# mL53 and a 65-Residue Minibinder: Reading an Interface Change by Change

## What does the binder cover?

The target is the large ribosomal subunit protein mL53 from Chlamydomonadales, possibly one domain of it. The binder, a small helical protein, covers a patch where greasy strand residues lie beside a proline- and glycine-containing loop and several charged side chains. Every structure and every verdict on binding here is computed; nothing has been measured.

Target sequence: MLKHLKRVFVQFTPGDPKAASARELLQRVSSDKAKKSNPGCVVAFKVQEAAASNAERAYVDLTFTDNDTRRVVTAELSVDDVSRIIQQKAGEMEMKGVMKEVGHDPWRIENRLPPSSSA

Starting binder sequence: SELIRALMREPYGRMRVIMDANAGPGEPVVLSDPDMAAFLAALPYYDMLAEMLRRLERAERRRNN

Predicted structure:
């Protein structure tokens, strides 16, 4: 989950049911499994005590390793929805990496091994 | 409802102490693994109490006619 992230910032209002997914995301990104996958990812948060809007009461700022930062308002989203957004950006970054590799070598056939090269 | 508000003070206070030890006002908080675990232990309890309070206050308003 954190492979392509360099920073996760969570803002939420404690006690607010609209902040439940932000709280669960904070727990997931702070877990041993997440830290093992990317120990360099910085997890930060801020408590918003007097939120008047969904954008203030629960959101996440995601900074990716390409320095793209995305803000996701989580008040109406589940933690799985947020995870899906993260994974979609990660897939886009992986696709760009593949296209760079194809551009340097039009055909990467190293994974297609002939039956034998000893002939 | 006042009893639940009184109960909520303790877990909120624990979260506040942890946050204040690691960041200034309005600044992002970055916690060590033990401090994060302590923060995340208090937070669900506070959320549960807040939900109970909302339900009780809603019920009290409906009974006032």
């Amino acid at each position: 989950m954190l492979k392509h992230l360099k920073r996760v910032f969570v803002q939420f209002t404690p006690g607010d049911p609209k902040a439940a997914s932000a709280r669960e995301l904070l727990q997931r990104v702070s877990s041993d499994k997440a830290k093992k996958s990317n120990p360099g990812c910085v997890v930060a948060f801020k408590v918003q005590e007097a939120a008047a809007s969904n954008a203030e009461r629960a959101y996440v700022d995601l900074t990716f390793t390409d320095n793209d930062t995305r803000r996701v308002v989580t008040a109406e989203l589940s933690v799985d929805d947020v995870s899906r957004i993260i994974q979609q950006k990660a897939g886009e970054m992986e696709m760009k990496g593949v296209m760079k590799e194809v551009g340097h070598d039009p055909w990467r056939i190293e994974n297609r091994l002939p039956p034998s090269s000893s002939a | 409802s006042e009893l639940i508000r009184a109960l909520m003070r303790e877990p909120y206070g624990r979260m506040r102490v942890i946050m204040d030890a690691n960041a200034g006002p309005g600044e992002p908080v970055v916690l060590s693994d033990p401090d994060m675990a302590a923060f995340l232990a208090a937070l669900p309890y506070y959320d549960m109490l807040a939900e109970m309070l909302r339900r009780l206050e809603r019920a009290e308003r409906r009974r006032n006619n």

At the centre of the target's patch are Phe9, Phe12, Phe45 and Val47. Pro14 and Gly15 form a loop at one side, with Arg23 near them, while Lys35 and Glu49 offer charges. The binder reaches them with helix 1, a loop and helix 2. In the loop, Pro28 packs on the target's Phe9, and Val29 and Leu31 pack on Phe45. On helix 2, Met36, Phe39 and Leu43 add greasy contacts, while Asp33 and Asp47 form salt bridges with the target's Lys35 and Arg23. On helix 1, Arg16 pairs with Glu49.

This starting design is the first template. Each mutant is compared with the template of the moment.

## Tyr26, Phe28, Phe31 and Val36

What if the binder's loop takes tyrosine in place of Gly26, phenylalanine in place of Pro28 and phenylalanine in place of Leu31, while helix 2 takes valine in place of Met36? This mutant is predicted to bind far more weakly, so the template stays. Pro28 packs on the target's Phe9, and Leu31 and Met36 on Phe45; Gly26 only grazes Lys46. The model finds no reliable placement for the mutant. The added aromatic bulk may crowd the loop, though the four substitutions cannot be separated.

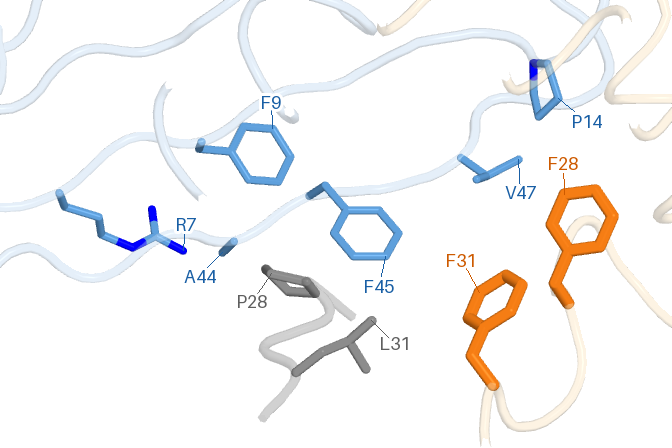
Phenylalanine in place of Pro28 and of Leu31, laid onto the earlier design's pose: old side chains gray, new ones orange, and the target's Arg7, Phe9, Pro14, Ala44, Phe45 and Val47 blue. Dashes in these pictures mark polar contacts in a single prediction; the text goes by what most predictions agree on, which may be fewer bonds.

## Ile30 and Asn44

What do isoleucine in place of Val30, in the loop, and asparagine in place of Pro44, on helix 2, do? Together they are predicted to strengthen binding, and both are carried into the new template. Val30 packs on the target's Ala44; Ile30 keeps that contact and adds Val42. Pro44 has only marginal contact with Arg23 and Gln27, whereas Asn44 hydrogen-bonds to Gln27. A slightly larger greasy side chain and a new polar contact plausibly both help, but their shares are unknown.

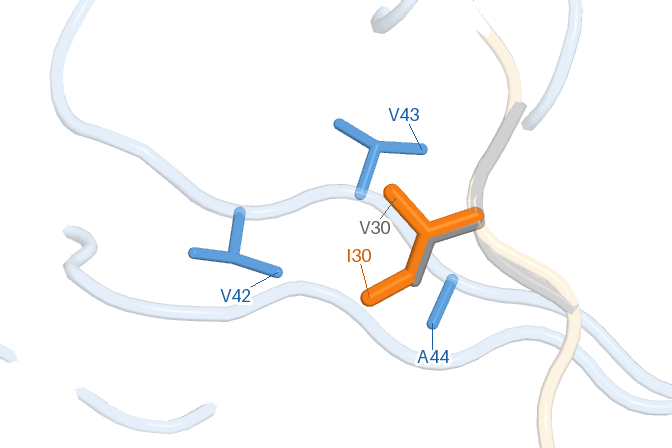
Isoleucine in place of Val30, with the target's Val42, Val43 and Ala44.

## Ile39 and Phe47

Can helix 2 accept isoleucine in place of Phe39 and phenylalanine in place of Asp47? The modelled interface deteriorates, and the template is kept. Ile39 still packs on the target's Phe45 but loses Phe12. Phe47 gains packing on Phe12, Pro14, Gly15 and Ala19 and keeps Arg23, yet Asp47's salt bridge with Arg23 and its hydrogen bond to the backbone of Gly15 disappear. Elsewhere, Gly26 gains a backbone hydrogen bond to Lys46 and Leu43 loses Pro14. The extra greasy contact probably does not repay the lost charge pairing.

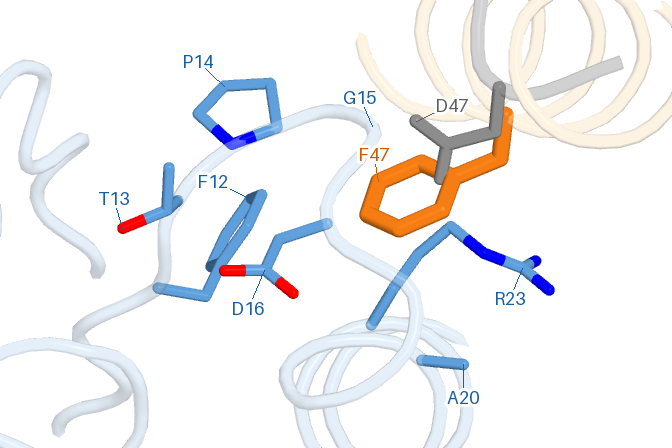
Phenylalanine in place of Asp47, with the target's Phe12, Thr13, Pro14, Gly15, Asp16, Ala20 and Arg23.

## Arg6, Pro10, Arg38 and Gln52

Do residues away from the target matter? Here helix 1 has arginine in place of Ala6 and proline in place of Glu10, and helix 2 has arginine in place of Ala38 and glutamine in place of Met52. Predicted binding improves, and all four become part of the template. None of these positions has a steady contact with the target before or after. The one gain is at Tyr12, which now also packs on the target's Pro14. That contact alone hardly explains the result, and no single substitution can be credited.

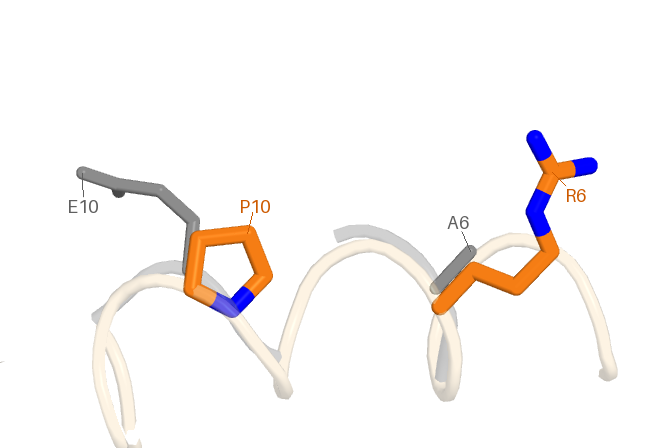
Arginine in place of Ala6 and proline in place of Glu10; no target residue lies close enough to be drawn.

## Phe15, Asp26, Ser28 and Ala36

How does the template respond to phenylalanine in place of Met15 on helix 1, aspartate in place of Gly26 and serine in place of Pro28 in the loop, and alanine in place of Met36 on helix 2? Predicted binding falls steeply, and the template is unchanged. Pro28 and Met36 pack on the target's Phe9 and Phe45, while Met15 and Gly26 sit at the margins, near Pro14 and Lys46. The mutant's pose is too uncertain to read new contacts. Serine and alanine offer less greasy surface to those phenylalanines, a likely part of the loss.

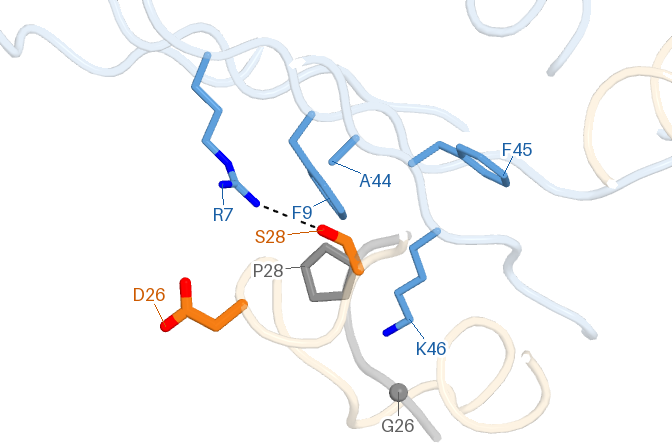
Serine in place of Pro28 and aspartate in place of Gly26, with the target's Arg7, Phe9, Ala44, Phe45 and Lys46.

## Ile12 and Trp39

What follows from isoleucine in place of Tyr12, on helix 1, and tryptophan in place of Phe39, on helix 2? The mutant is predicted to weaken binding greatly, and the template stands. Tyr12 packs on the target's Pro14 and Glu49 and hydrogen-bonds to Glu49; Phe39 packs on Phe12 and Phe45. No dependable docked arrangement emerges. Tryptophan may simply be too large beside the two phenylalanines, but the change at position 12 could also contribute.

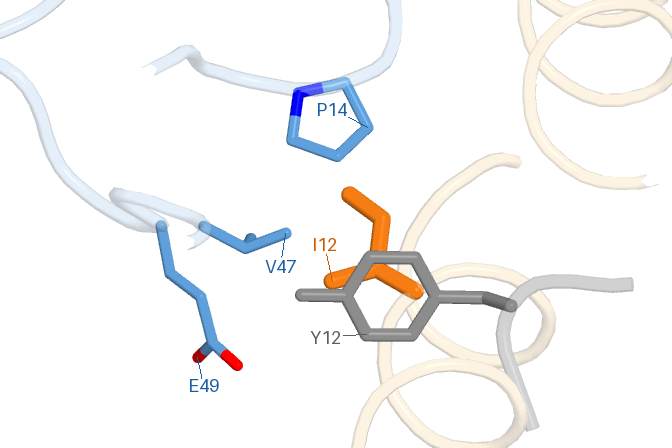
Isoleucine in place of Tyr12, laid onto the earlier design's pose, with the target's Pro14, Val47 and Glu49.

## Met12, Val56, Leu57 and Gln60

And if Tyr12 gives way to methionine, while the far part of helix 2 has valine in place of Leu56, leucine in place of Glu57 and glutamine in place of Glu60? The modelled interface improves, and all four substitutions enter the template. Met12 keeps the packing on the target's Pro14 but gives up both contacts with Glu49. The other three positions touch nothing on the target, before or after. The contacts therefore do not account for the gain, and its source among the four remains open.

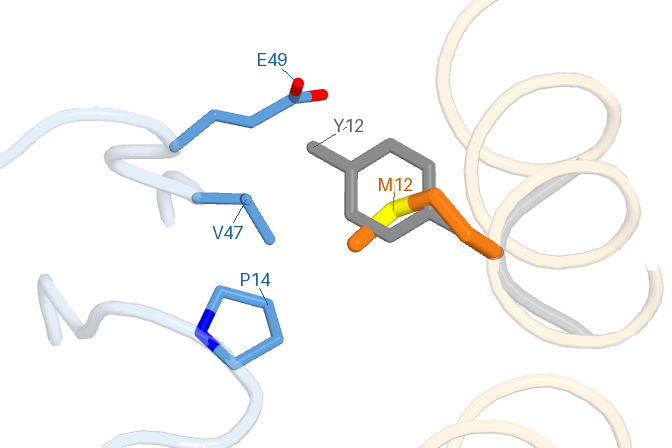
Methionine in place of Tyr12, with the target's Pro14, Val47 and Glu49.

## Arg7 and Ala17

Does helix 1 gain or lose from arginine in place of Leu7 and alanine in place of Val17? Predicted binding is essentially unchanged, and the template is retained. Neither position has a steady contact with the target in either version, which fits the flat result.

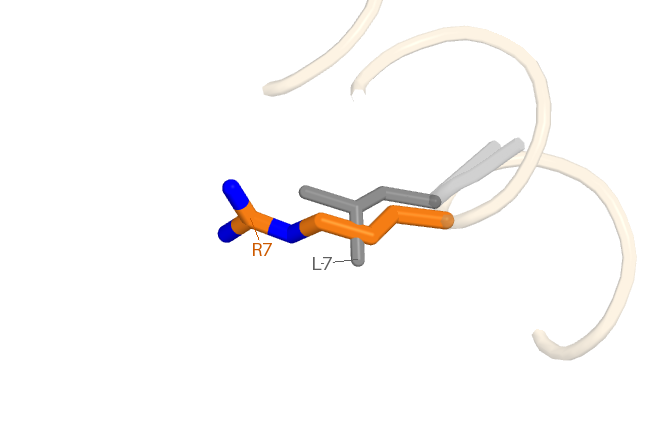
Arginine in place of Leu7; no target residue lies close enough to be drawn.

## Asp26, Tyr28, Val39 and Asp50

What if the loop carries aspartate in place of Gly26 and tyrosine in place of Pro28, and helix 2 carries valine in place of Phe39 and aspartate in place of Ala50? Binding is predicted to weaken by a large margin; the template remains. At stake are Pro28's packing on the target's Phe9, Phe39's on Phe12 and Phe45, and Ala50's on Gly15. The model no longer places the binder with confidence. Valine offers less surface than phenylalanine to the target's aromatic pair, one probable cost among four changes.

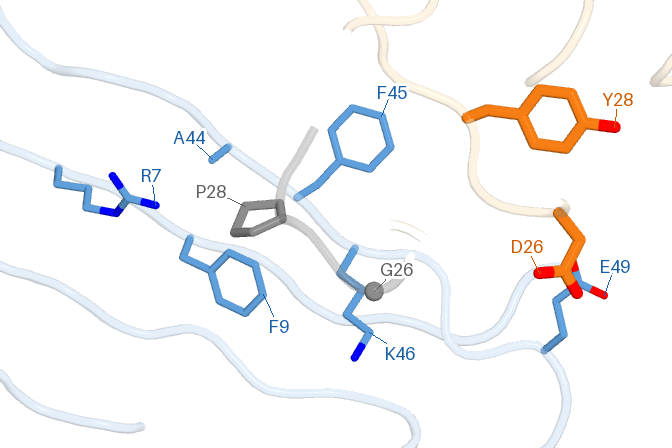
Tyrosine in place of Pro28 and aspartate in place of Gly26, laid onto the earlier design's pose, with the target's Arg7, Phe9, Ala44, Phe45, Lys46 and Glu49.

## Arg12, Val30, Asp45 and Glu60

How do arginine in place of Met12 on helix 1, valine in place of Ile30 in the loop, and aspartate in place of Tyr45 and glutamate in place of Gln60 on helix 2 fare together? The modelled interface deteriorates severely, so the template holds. Met12 packs on the target's Pro14 and Ile30 on Val42 and Ala44; Tyr45 and Gln60 have no steady contact. Valine and glutamate merely restore the starting residues, so suspicion falls more on the charges introduced at positions 12 and 45, though neither is isolated.

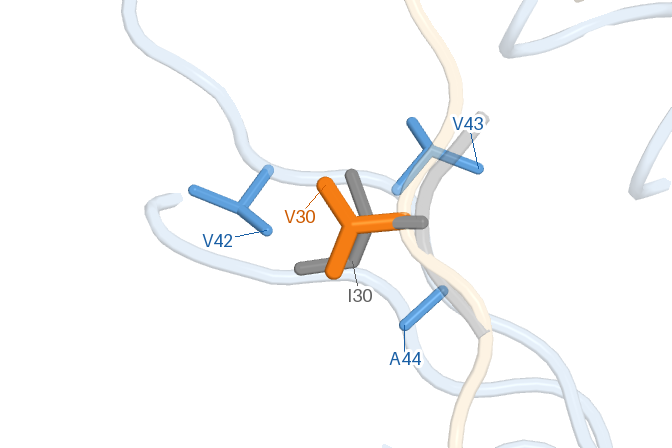
Valine in place of Ile30, with the target's Val42, Val43 and Ala44.

## Leu29, Ala43, Tyr44 and Lys54

Can the binder take leucine in place of Val29 in its loop, with alanine in place of Leu43, tyrosine in place of Asn44 and lysine in place of Arg54 on helix 2? It is predicted to bind much less well, and the template does not change. Val29 packs on the target's Phe45 and shares a backbone-to-backbone hydrogen bond with it. Leu43 packs on Phe12, Pro14 and Arg23; Asn44, in the current template, hydrogen-bonds to Arg23; Arg54 packs on Pro17 and hydrogen-bonds to the backbone of Gly15. The mutant has no trustworthy pose. Alanine's small size probably leaves Leu43's greasy contacts poorly filled.

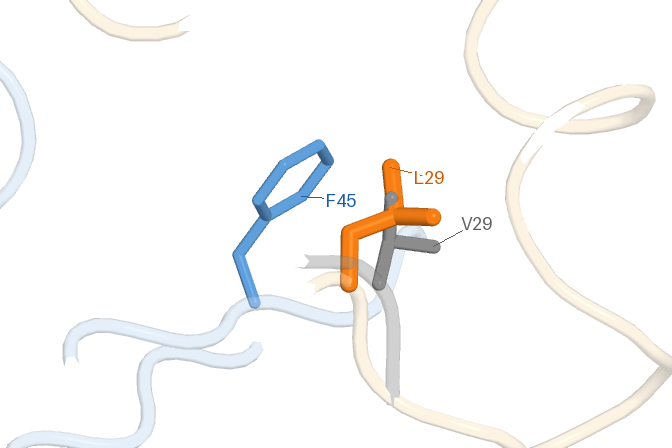
Leucine in place of Val29, with the target's Phe45.

## Asn12, Glu28, Ile29 and Ser50

What comes of asparagine in place of Met12 on helix 1, glutamate in place of Pro28 and isoleucine in place of Val29 in the loop, and serine in place of Ala50 on helix 2? A large loss of binding is predicted, leaving the template as it was. These positions meet the target's Pro14, Phe9, Phe45 and Gly15 respectively, and the mutant's own contacts cannot be read reliably. Glutamate sets a charge where Pro28 meets greasy Phe9, a plausible penalty.

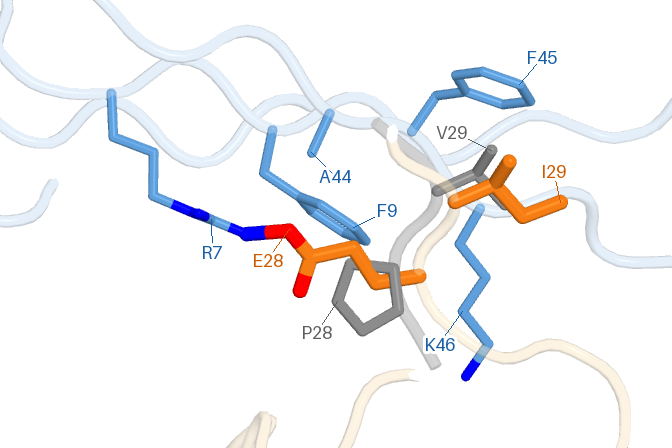
Glutamate in place of Pro28 and isoleucine in place of Val29, with the target's Arg7, Phe9, Ala44, Phe45 and Lys46.

## Tyr28, Trp29, Lys33 and Trp47

What if tyrosine stands in place of Pro28 and tryptophan in place of Val29 in the loop, with lysine in place of Asp33 and tryptophan in place of Asp47 on helix 2? Predicted binding drops heavily, and the template persists. Asp33 forms a salt bridge with the target's Lys35, despite lying near like-charged Asp32, and Asp47 forms one with Arg23. Lysine would bring positive charge towards Lys35 and tryptophan has no charge to offer Arg23, so lost charge pairing is a reasonable suspect. The two loop changes confound the reading.

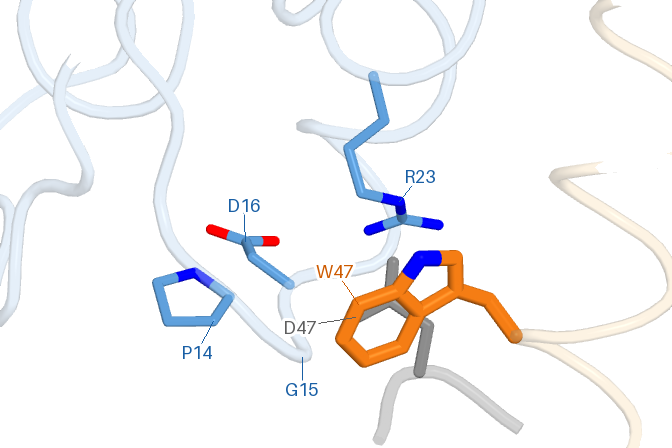
Tryptophan in place of Asp47, with the target's Pro14, Gly15, Asp16 and Arg23.

## Gln16, Ser26, Glu30 and Asn47

Are neutral or reversed polarities tolerated, with glutamine in place of Arg16 on helix 1, serine in place of Gly26 and glutamate in place of Ile30 in the loop, and asparagine in place of Asp47 on helix 2? The mutant is predicted to weaken binding drastically, and the template is kept. Arg16 pairs with the target's Glu49 and Asp47 with Arg23, while Ile30 packs on Val42 and Ala44. Neutral glutamine and asparagine cannot form those salt bridges, and glutamate puts charge in a greasy spot; any of these may matter.

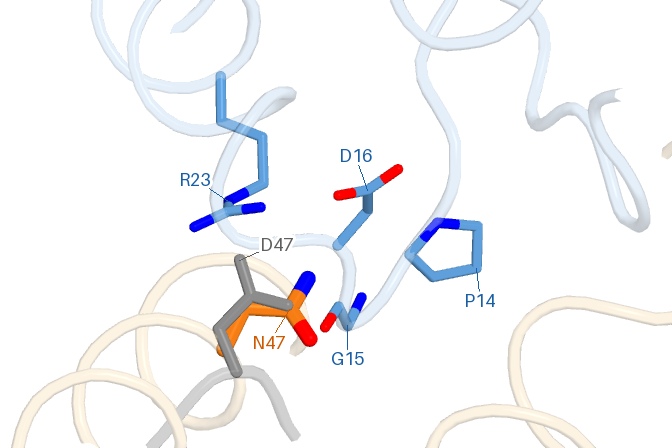
Asparagine in place of Asp47, with the target's Pro14, Gly15, Asp16 and Arg23.

## Trp12, Val19, Lys29 and Glu47

Would tryptophan in place of Met12 and valine in place of Met19 on helix 1, lysine in place of Val29 in the loop and glutamate in place of Asp47 on helix 2 suit the target? The modelled interface becomes far worse, and the template carries on. Met19 packs on the target's Phe45 and Val47, and Val29 on Phe45. Glutamate keeps Asp47's charge but is longer, so charge alone does not rescue this combination. Lysine's charge beside Phe45 is a likely burden.

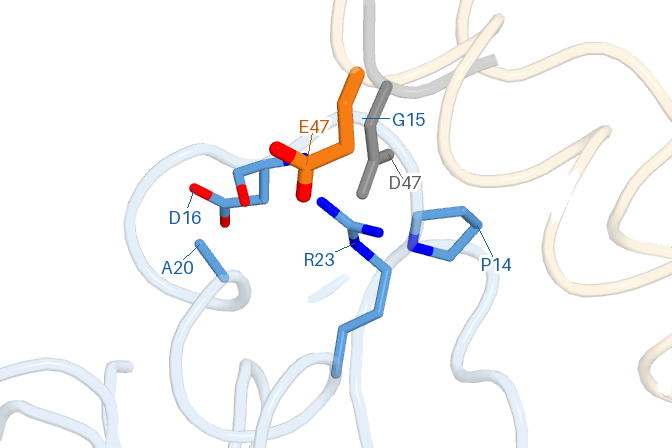
Glutamate in place of Asp47, with the target's Pro14, Gly15, Asp16, Ala20 and Arg23.

## Arg34 and Ala38

What do arginine in place of Pro34 and alanine in place of Arg38 change on helix 2? Predicted binding stays about level, and the template is not replaced. Neither position steadily touches the target before or after, consistent with the small effect. Alanine also restores the starting residue at position 38, hinting that Arg38 is not essential, although Pro34 changes at the same time.

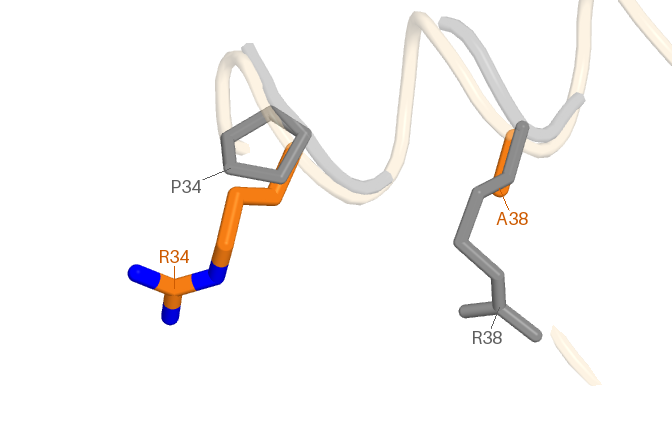
Arginine in place of Pro34 and alanine in place of Arg38; no target residue lies close enough to be drawn.

## Arg12, Tyr19, Tyr36 and Tyr43

Can arginine in place of Met12 and tyrosine in place of Met19, on helix 1, work beside tyrosine in place of both Met36 and Leu43 on helix 2? Binding is predicted to suffer badly, and the template endures. The original side chains pack on the target's Pro14, Phe45, Val47, Phe12 and Arg23. No convincing pose replaces that arrangement. Three bulky, partly polar tyrosines probably fit this greasy centre poorly, with arginine a further possible cause.

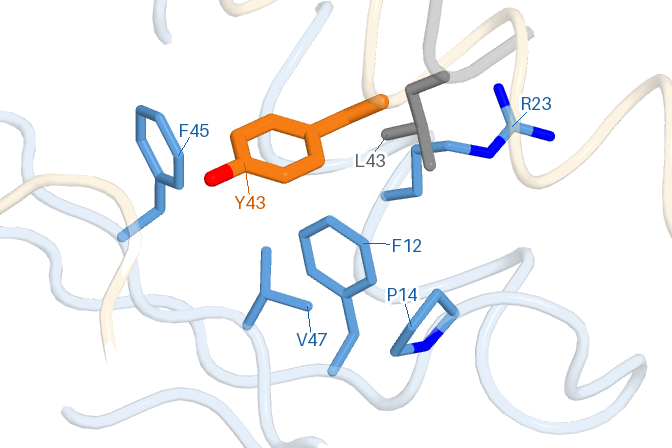
Tyrosine in place of Leu43, with the target's Phe12, Pro14, Arg23, Phe45 and Val47.

## Glu28, Phe36, Phe43 and Ser46

How does the interface take glutamate in place of Pro28 in the loop, with phenylalanine in place of Met36 and of Leu43 and serine in place of Tyr46 on helix 2? It deteriorates markedly in the model, and the template is unaltered. Tyr46 packs on the target's Pro14 and Gly15, a contact that small serine is unlikely to match. Phenylalanine is greasy, like the residues it replaces, but its different shape does not save the combination.

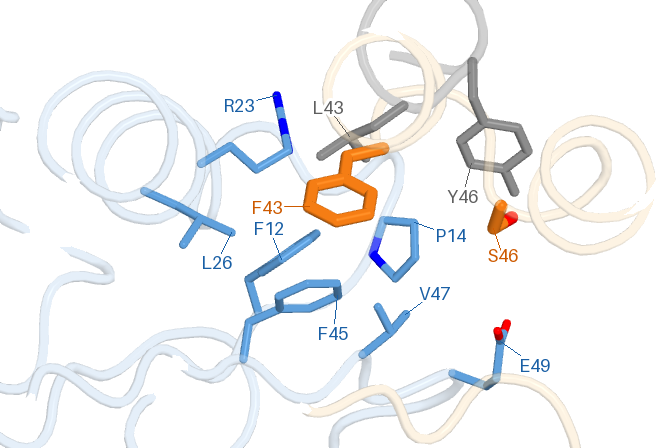
Phenylalanine in place of Leu43 and serine in place of Tyr46, with the target's Phe12, Pro14, Arg23, Leu26, Phe45, Val47 and Glu49.

## Arg28 and Trp39

What do arginine in place of Pro28, in the loop, and tryptophan in place of Phe39, on helix 2, bring? Much weaker binding is predicted, and the template is kept. Pro28 packs on the target's Phe9, and Phe39 on Phe12 and Phe45; the mutant has no pose firm enough to show what replaces them. Charge beside Phe9 or excess bulk near the other two could be responsible.

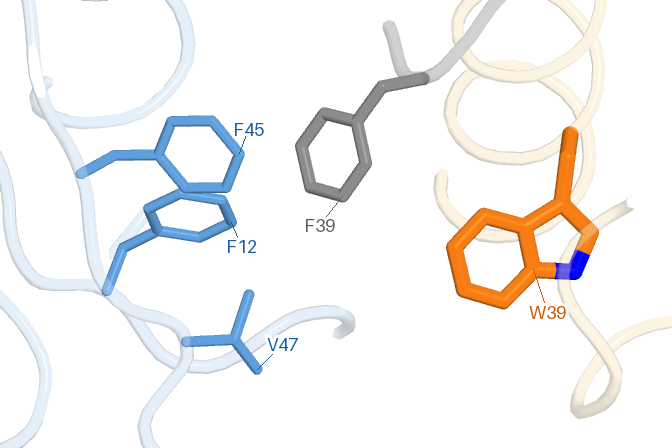
Tryptophan in place of Phe39, laid onto the earlier design's pose, with the target's Phe12, Phe45 and Val47.

## Which design stands at the end?

The best design is the template formed with Met12, Val56, Leu57 and Gln60, which also carries Ile30, Asn44, Arg6, Pro10, Arg38 and Gln52. It is predicted to bind far more strongly than the starting design.

Final binder sequence: SELIRRLMRPPMGRMRVIMDANAGPGEPVILSDPDMARFLAALNYYDMLAEQLRRVLRAQRRRNN

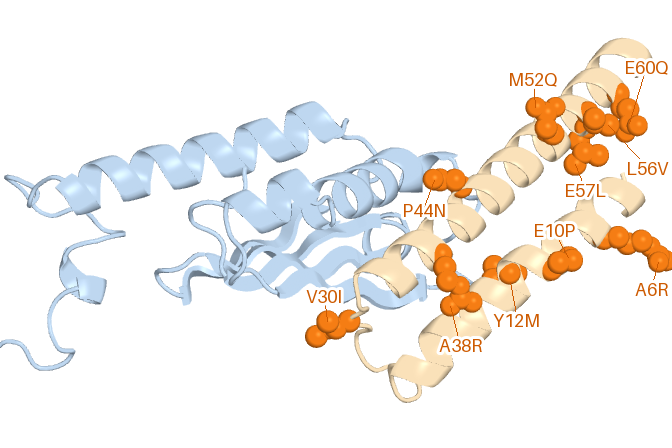
The whole final complex, with the target pale blue, the binder pale orange and the side chains that differ from the start shown as orange spheres.

## What does this target want from a binder?

The predictions favor a greasy core built from Met19, Val29, Leu31, Met36, Phe39 and Leu43 against the target's Phe12, Phe45 and Val47, with Pro28 on Phe9. Greasiness alone is not enough: even similar replacements, such as leucine or isoleucine at 29 and phenylalanine at 36 or 43, appear only in mutants that fare far worse. At 28, aromatic, small polar and charged residues all share that fate. At 39, isoleucine, valine and tryptophan each appear in losing combinations. Position 30 suits a branched greasy residue, with isoleucine in the best design.

Around this core, the predictions favor keeping charges matched: Arg16 with the target's Glu49, Asp33 with Lys35, and Asp47 with Arg23. At 47, phenylalanine, tryptophan, asparagine and even glutamate all accompany losses. Near the target's Pro14 and Gly15, Met12, Tyr46 and small Ala50 are worth preserving, along with Arg54, which also reaches Pro17. Asn44 adds a polar contact.

What is best avoided is charge against the greasy centre, extra bulk in the loop, and several contact changes at once. Most losses come from combinations, so blame at any single position stays provisional. Positions away from the target leave more freedom: some changes there do nothing noticeable, while others accompany gains that the contacts do not explain.